Recognition of an MmcQ/YjbR family protein by a nanobody

The target is an MmcQ/YjbR family DNA-binding protein from a Candidatus Bathyarchaeota archaeon.

Target sequence: MKTTTKKAKLIKIDPRFERVAADYTGDPSVKRGRMFSSENVLSVNGKIFAMLNKGRFVLKLPKERVDQLVSQRLGLNWGPGPRRLMKEWVAIESTKPSWVELAREAYEFVKEPRS

Starting nanobody, numbered sequentially rather than by an antibody scheme: EVQLVESGGGLVQAGGSLRLSCAASGRTFNVTSFGWFRQAPGKERTFVARIFIDSGFTYYADSVKGRFTISRDNAKNTVYLQMNSLKPEDTAIYYCAATAGLRGKPPTEYWGQGTQVTVSS

The predicted pose of the binder on its target:
């Protein structure tokens, strides 16, 4: 049963994220979700690699890459709450680094376990 | 289509060093990353290292971090794996891989034929 429900919460369209998402429309291993807590989520084989969360571009990347981006003041460590920052997650505020290229890094990282 | 040819494998004593090369040719303009993988006898192929073309960022499997370095010749379509402090458990066939993608299409992976590395104790 899901024929009709209350009005769906509006999802903000972010052209920068749409450009990222467009690279994956032909990839059957990639799913795009629209969750209440995150406006847009991209996952590969069930593992999230990129999302738009509270207007920020959030990515799963190797810890060393996260540290590099943070040290360059291009992003901040990210986590599900302010006291729970994750070592392999970064929130990007700037478009100076290419979101498309960073999403590709995240996609490849999430697909291939390091061990 | 991308063709990859590995070279530089061989027999080396434990503690030694070896440098693998991977020459890429063909339609390489869409390549976004190169990687090295290895397959030990009787085991599945596993990830070793990856380099992204545009950012230059590299990352490594935990088992080789600090000992192996992936790099790329800037002129180039050649990727290297410098392997230092080699151990017998590094014995494997080493494969070069390239990932190519066009916007809106699934990425395509290309593989070389592999080069044997044998580390004797």

All structures and effects described here are computed from models of the binding interface, not measured.

With T32V in place in the nanobody's CDR1, predicted binding stays level. Threonine only grazes target R104, whereas valine, with a methyl in place of the hydroxyl, rests against it. This small nonpolar contact seems too little to matter, and the starting design is retained.

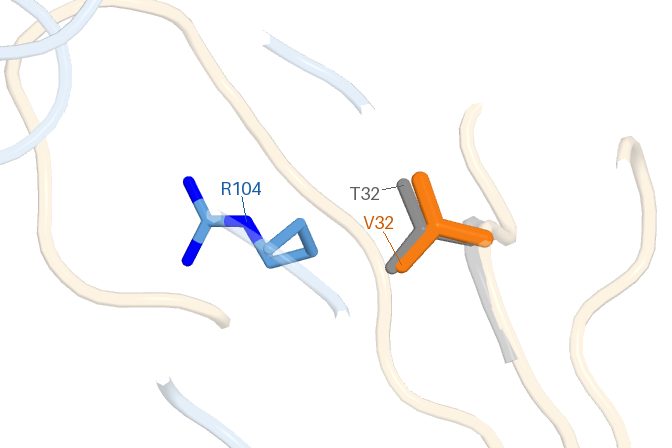
T32V beside target R104, with the old side chain in gray, the new one in orange and the target in blue. Throughout, dashed lines are the polar contacts of just the one model drawn; a bond that most other predictions lack is treated as absent in the text.

It seems from the prediction that the P107I variant binds far less strongly than the starting design. This CDR3 proline lies against the ring of target Y107, and with isoleucine the nanobody cannot be placed reliably on the target. Proline may both fit the aromatic surface and hold the loop in shape.

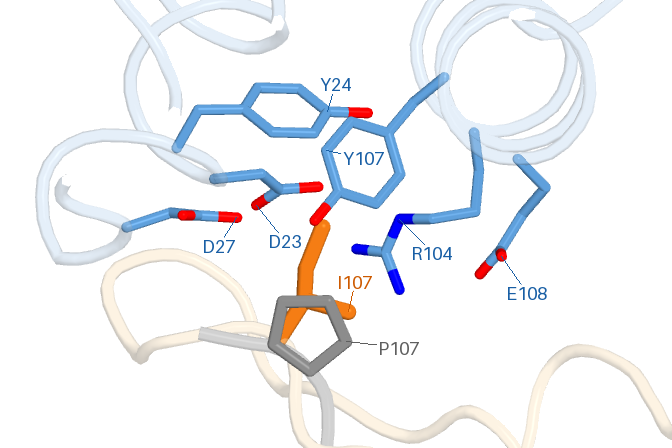
P107I among target Y24, D27, R104 and Y107.

P107L also appears to impair predicted binding severely. Leucine, like isoleucine, yields no dependable model of the complex. Since moving the side chain's branch point does not help, hydrophobicity alone is probably no substitute for proline's compact ring against target Y107. The proline stays.

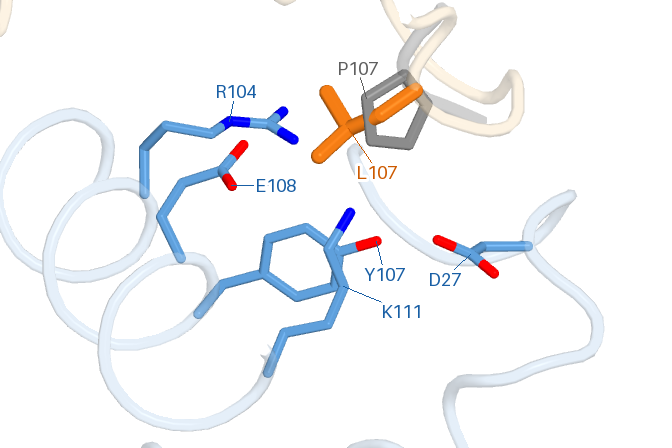
P107L with target D27, Y107, E108 and K111.

With F57Q in CDR2, predicted binding falls sharply. Phenylalanine spreads across target P62, E64 and R65, while the glutamine variant has no well-defined binding position. A flat ring can cover a proline and the hydrocarbon stems of charged residues, a job for which a flexible, polar amide is probably ill suited.

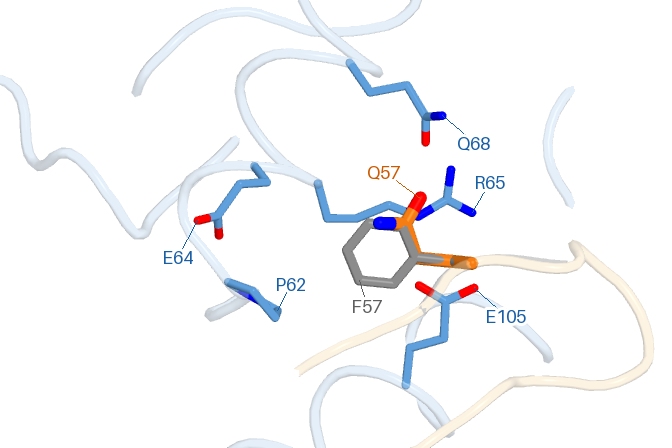
F57Q, overlaid on the earlier design's pose, with target P62, E64, R65 and Q68.

The E109R variant, altered in CDR3, seems in the model to bind more strongly than the starting design. The original glutamate sits near target E108, where like charges repel. Arginine instead forms salt bridges with target E108 and E112. Target E108 also gains a hydrogen bond from binder S33 and contact with binder T99. Turning repulsion into attraction is the likely source of the gain, and this variant becomes the best design so far.

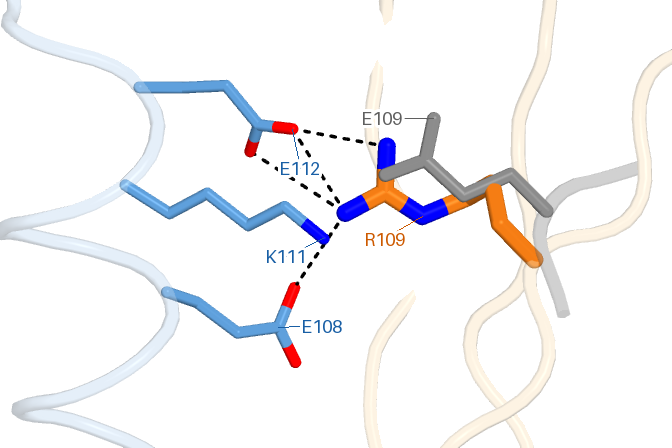
E109R with target E108, K111 and E112.

F52L, in CDR2, appears to impair predicted binding greatly. Phenylalanine lies across target E105 and E108, about a helical turn apart, but leucine reaches only E105. Binder S55 also loses its hydrogen bond to target E105, binder F57 its contact with target P62, and binder Y59 its hydrogen bond to the backbone of target F109. The ring, which is kept, may help seat this whole stretch of CDR2.

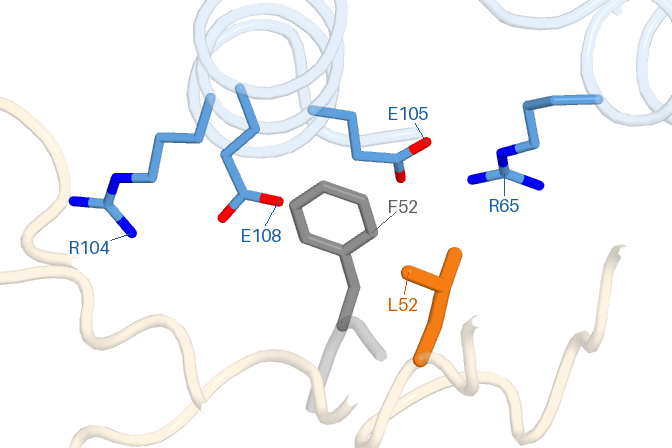
F52L with target R65, R104, E105 and E108.

With R50Y in CDR2, computed binding drops steeply. In the best design so far, this arginine leans on target E108 and forms salt bridges with both E108 and E112. Tyrosine touches the same glutamates and hydrogen-bonds to E108, but it carries no charge, and binder S33 loses its own bond to E108. Neutral contacts apparently cannot replace charge pairing here.

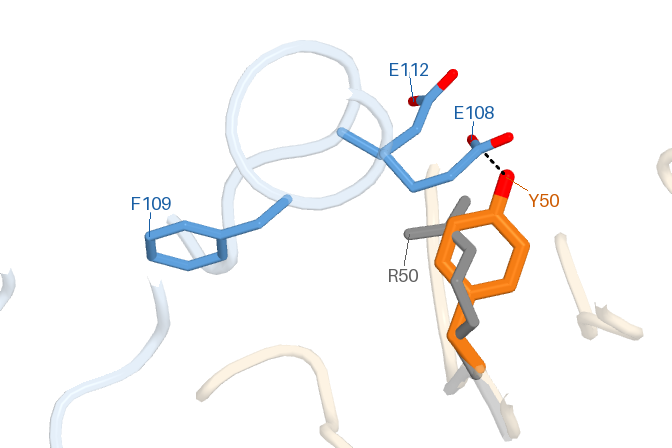
R50Y with target E108, F109 and E112.

It seems that the F29S variant has stronger predicted binding than the best design so far. Neither phenylalanine nor serine at this CDR1 position makes a lasting contact with the target, so direct contacts do not explain the result. In CDR3, however, the backbone of binder G101 gains a hydrogen bond to target R104, and that of binder R103 bonds to target D23. The effect may be an indirect one on how the loops settle. F29S is carried forward with E109R.

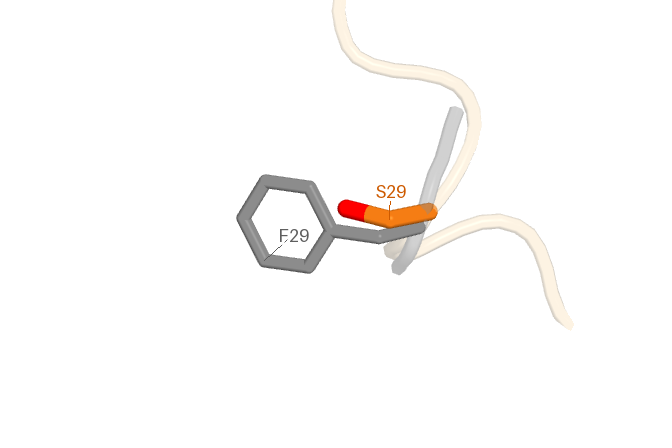
F29S, with no target residue near enough to be shown.

S33Y, also in CDR1, appears to weaken predicted binding drastically. Serine hydrogen-bonds to target E108, and with tyrosine no trustworthy arrangement of the complex emerges. Tyrosine has a hydroxyl too, but holds it at the far end of a bulky ring, probably too far out to make the same bond.

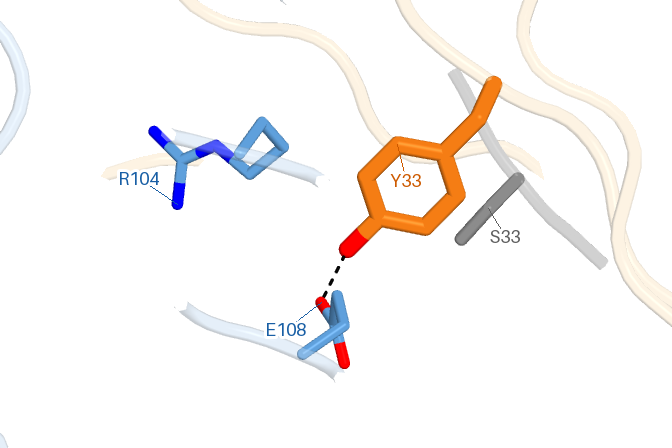
S33Y with target R104 and E108.

With L102Y in CDR3, predicted binding falls. Leucine brushes target D23, V100, E101 and R104, whereas tyrosine finds no consistent partner. The backbone hydrogen bonds from binder G101 and R103 disappear, as does the bond from binder Y59 to target F109, and binder R103 comes near the like charge of target R19. The larger ring may shift the loop, and leucine is retained.

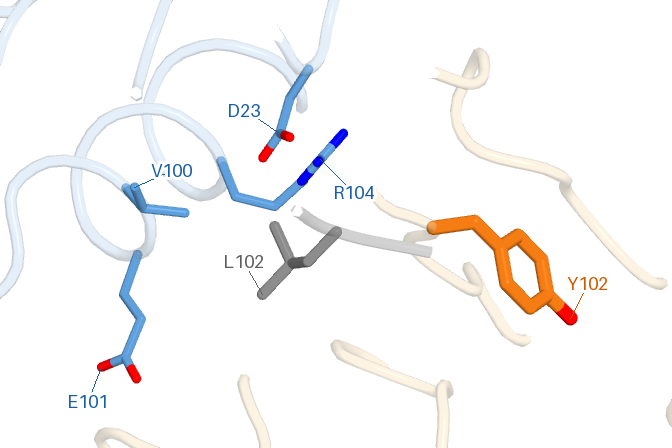
L102Y with target D23, V100, E101 and R104.

The R50L variant seems, as modelled, to bind far less strongly than the best design so far. Leucine scarcely reaches target E108 and E112, giving up arginine's salt bridges and its hydrogen bond to the E108 backbone. The backbone bonds from binder G101 and R103 are lost as well, although binder T32 settles against target R104. A short hydrocarbon side chain seems to offer these carboxylates little.

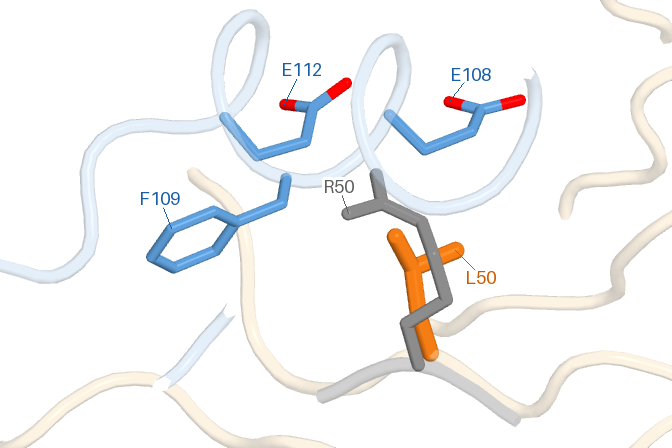
R50L with target E108, F109 and E112.

R50K appears to impair predicted binding, though less severely than tyrosine or leucine. Lysine preserves the salt bridges to target E108 and E112, but not arginine's close fit against E108 or its bond to that residue's backbone. Binder F37 loses contact with target E112, and binder Y59 and D62 lose their hydrogen bonds to target F109 and R114. New contacts from binder T32 and G104 do not compensate. Together, the replacements suggest that positive charge does part of the work at position 50 and that arginine's flat, hydrogen-bonding guanidinium group adds to it.

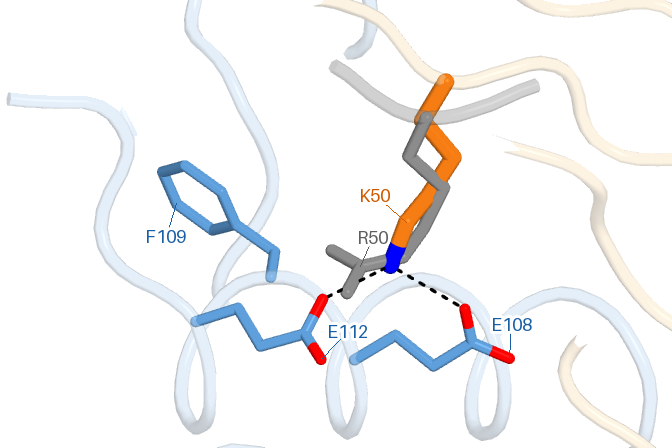
R50K with target E108, F109 and E112.

With S33T in place, predicted binding falls a long way. Threonine keeps a hydroxyl, yet only skims target E108, to which serine is hydrogen-bonded. Binder G101 and R103 lose their backbone bonds, and R103 moves against target R19. Taken with S33Y, this suggests a tight site where even an added methyl can misalign the hydroxyl.

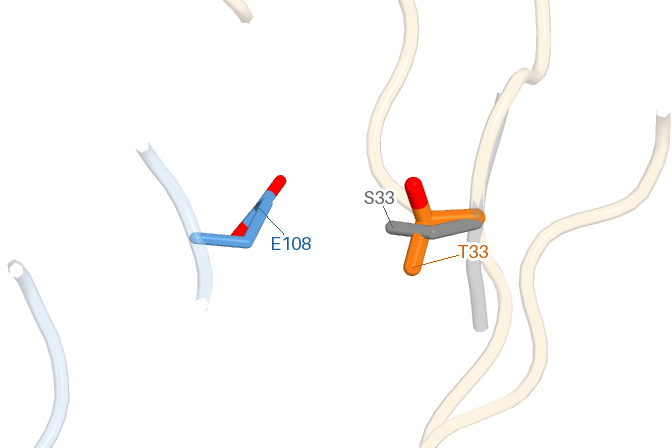
S33T beside target E108.

It seems from the model that the T32Y variant binds more strongly than the best design so far. Threonine has only glancing contact with target R104 and E108, while tyrosine lies against both and hydrogen-bonds to E108. The gain comes despite the loss of the backbone bonds from binder G101 and R103 and of binder P107's contact with target R104, and despite binder R103 approaching target R19. Tyrosine probably supplies the reach and polar tip that valine lacks. T32Y joins F29S and E109R.

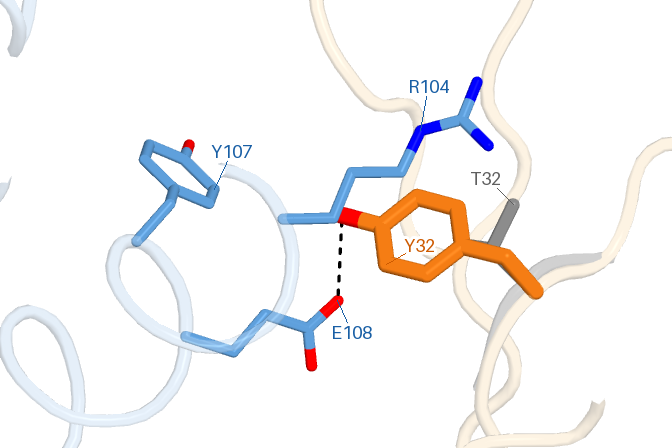
T32Y with target R104, Y107 and E108.

F52Y appears to have essentially no effect on predicted binding. The ring still covers target E105 and E108, and its new hydroxyl bonds to E108. In exchange, binder Y32, S55 and Y59 lose their hydrogen bonds to target E108, E105 and F109, respectively. Gains and losses may cancel, and the contrast with leucine points to the aromatic ring as the important feature. Phenylalanine stays.

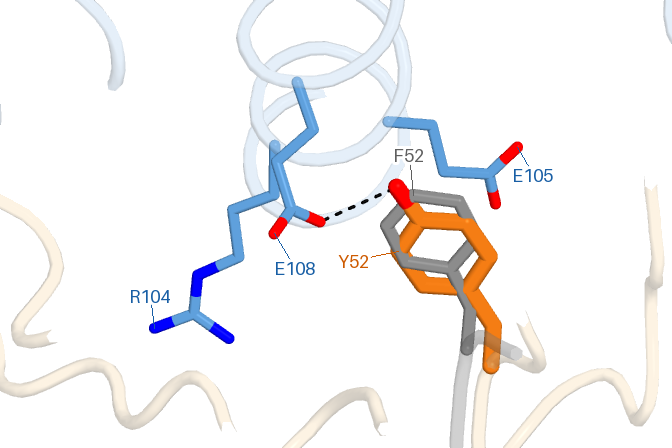
F52Y with target R104, E105 and E108.

With G104Q in CDR3, computed binding holds steady. The backbone at this position hydrogen-bonds to target D23 with either residue, and glutamine adds contact with target A22. The extra contact brings no clear benefit, so glycine is kept.

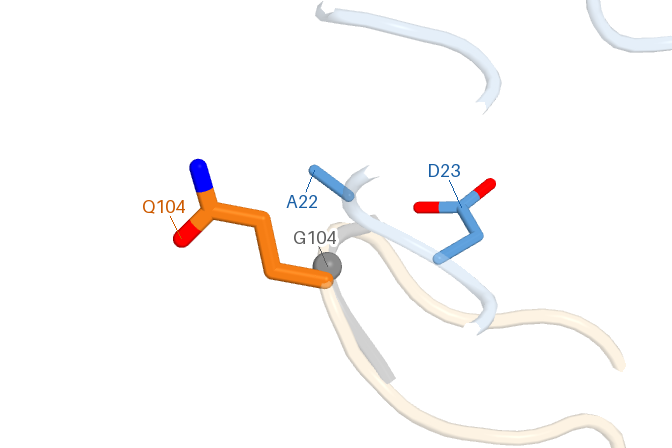
G104Q with target A22 and D23.

The R103T variant, also in CDR3, is predicted to bind about as strongly as the best design so far. Arginine rests against target R19 despite their shared positive charge. Threonine keeps the contact, removes the repulsion and adds a hydrogen bond. These contacts do not explain why the outcome is level, though water may already screen the charges. The mutation is not adopted.

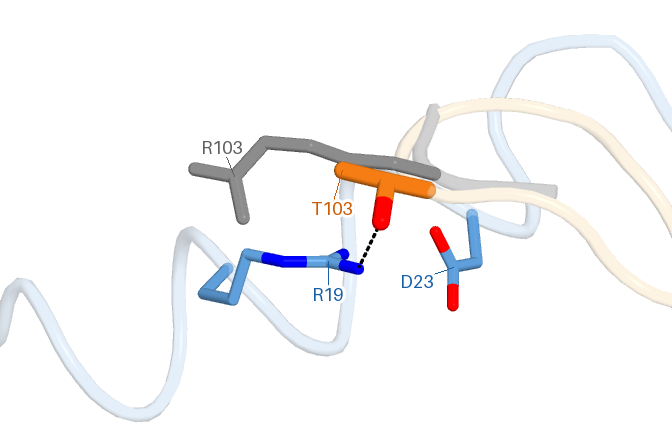
R103T with target R19 and D23.

The best design overall combines F29S, T32Y and E109R. It is predicted to bind far better than the starting nanobody, and its interface is modelled with confidence.

Final sequence: EVQLVESGGGLVQAGGSLRLSCAASGRTSNVYSFGWFRQAPGKERTFVARIFIDSGFTYYADSVKGRFTISRDNAKNTVYLQMNSLKPEDTAIYYCAATAGLRGKPPTRYWGQGTQVTVSS

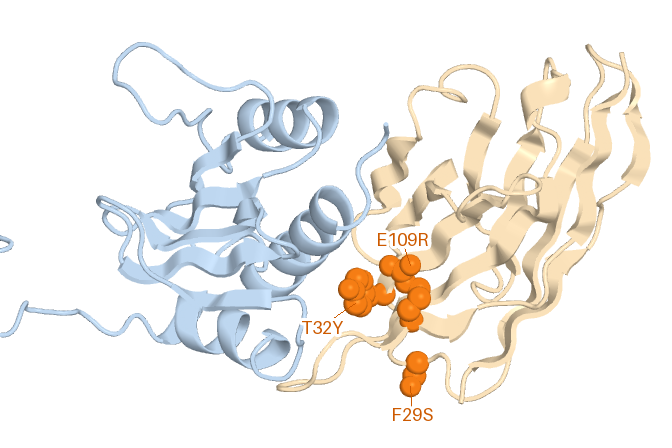
The final complex, with the target in pale blue, the nanobody in pale orange and the side chains from F29S, T32Y and E109R as orange spheres.

The predictions favor a binder that surrounds the target's acidic helical face, especially E108 and E112, with positive charge and hydrogen-bond donors. Arginines at binder positions 50 and 109 pair with these glutamates, while binder Y32, S33 and T99 offer hydroxyls to target E108. Size matters position by position: 32 benefits from the reach of tyrosine, whereas its neighbor 33 does best as a small serine.

Around this polar center, the models favor rings. Binder position 52 takes phenylalanine or tyrosine over target E105 and E108, position 57 prefers phenylalanine against target P62, E64 and R65, and position 107 prefers proline against target Y107. Away from direct contact, serine is favored over phenylalanine at binder position 29. Positions 103 and 104 tolerate the mutations tried without gaining from them.

The predictions argue against placing a glutamate at binder position 109, replacing R50 even with lysine, enlarging S33 or L102, and trading the rings at 52, 57 or 107 for open chains. They also favor judging each new contact by what happens to the rest of the interface, since an added hydrogen bond can come at the cost of existing ones.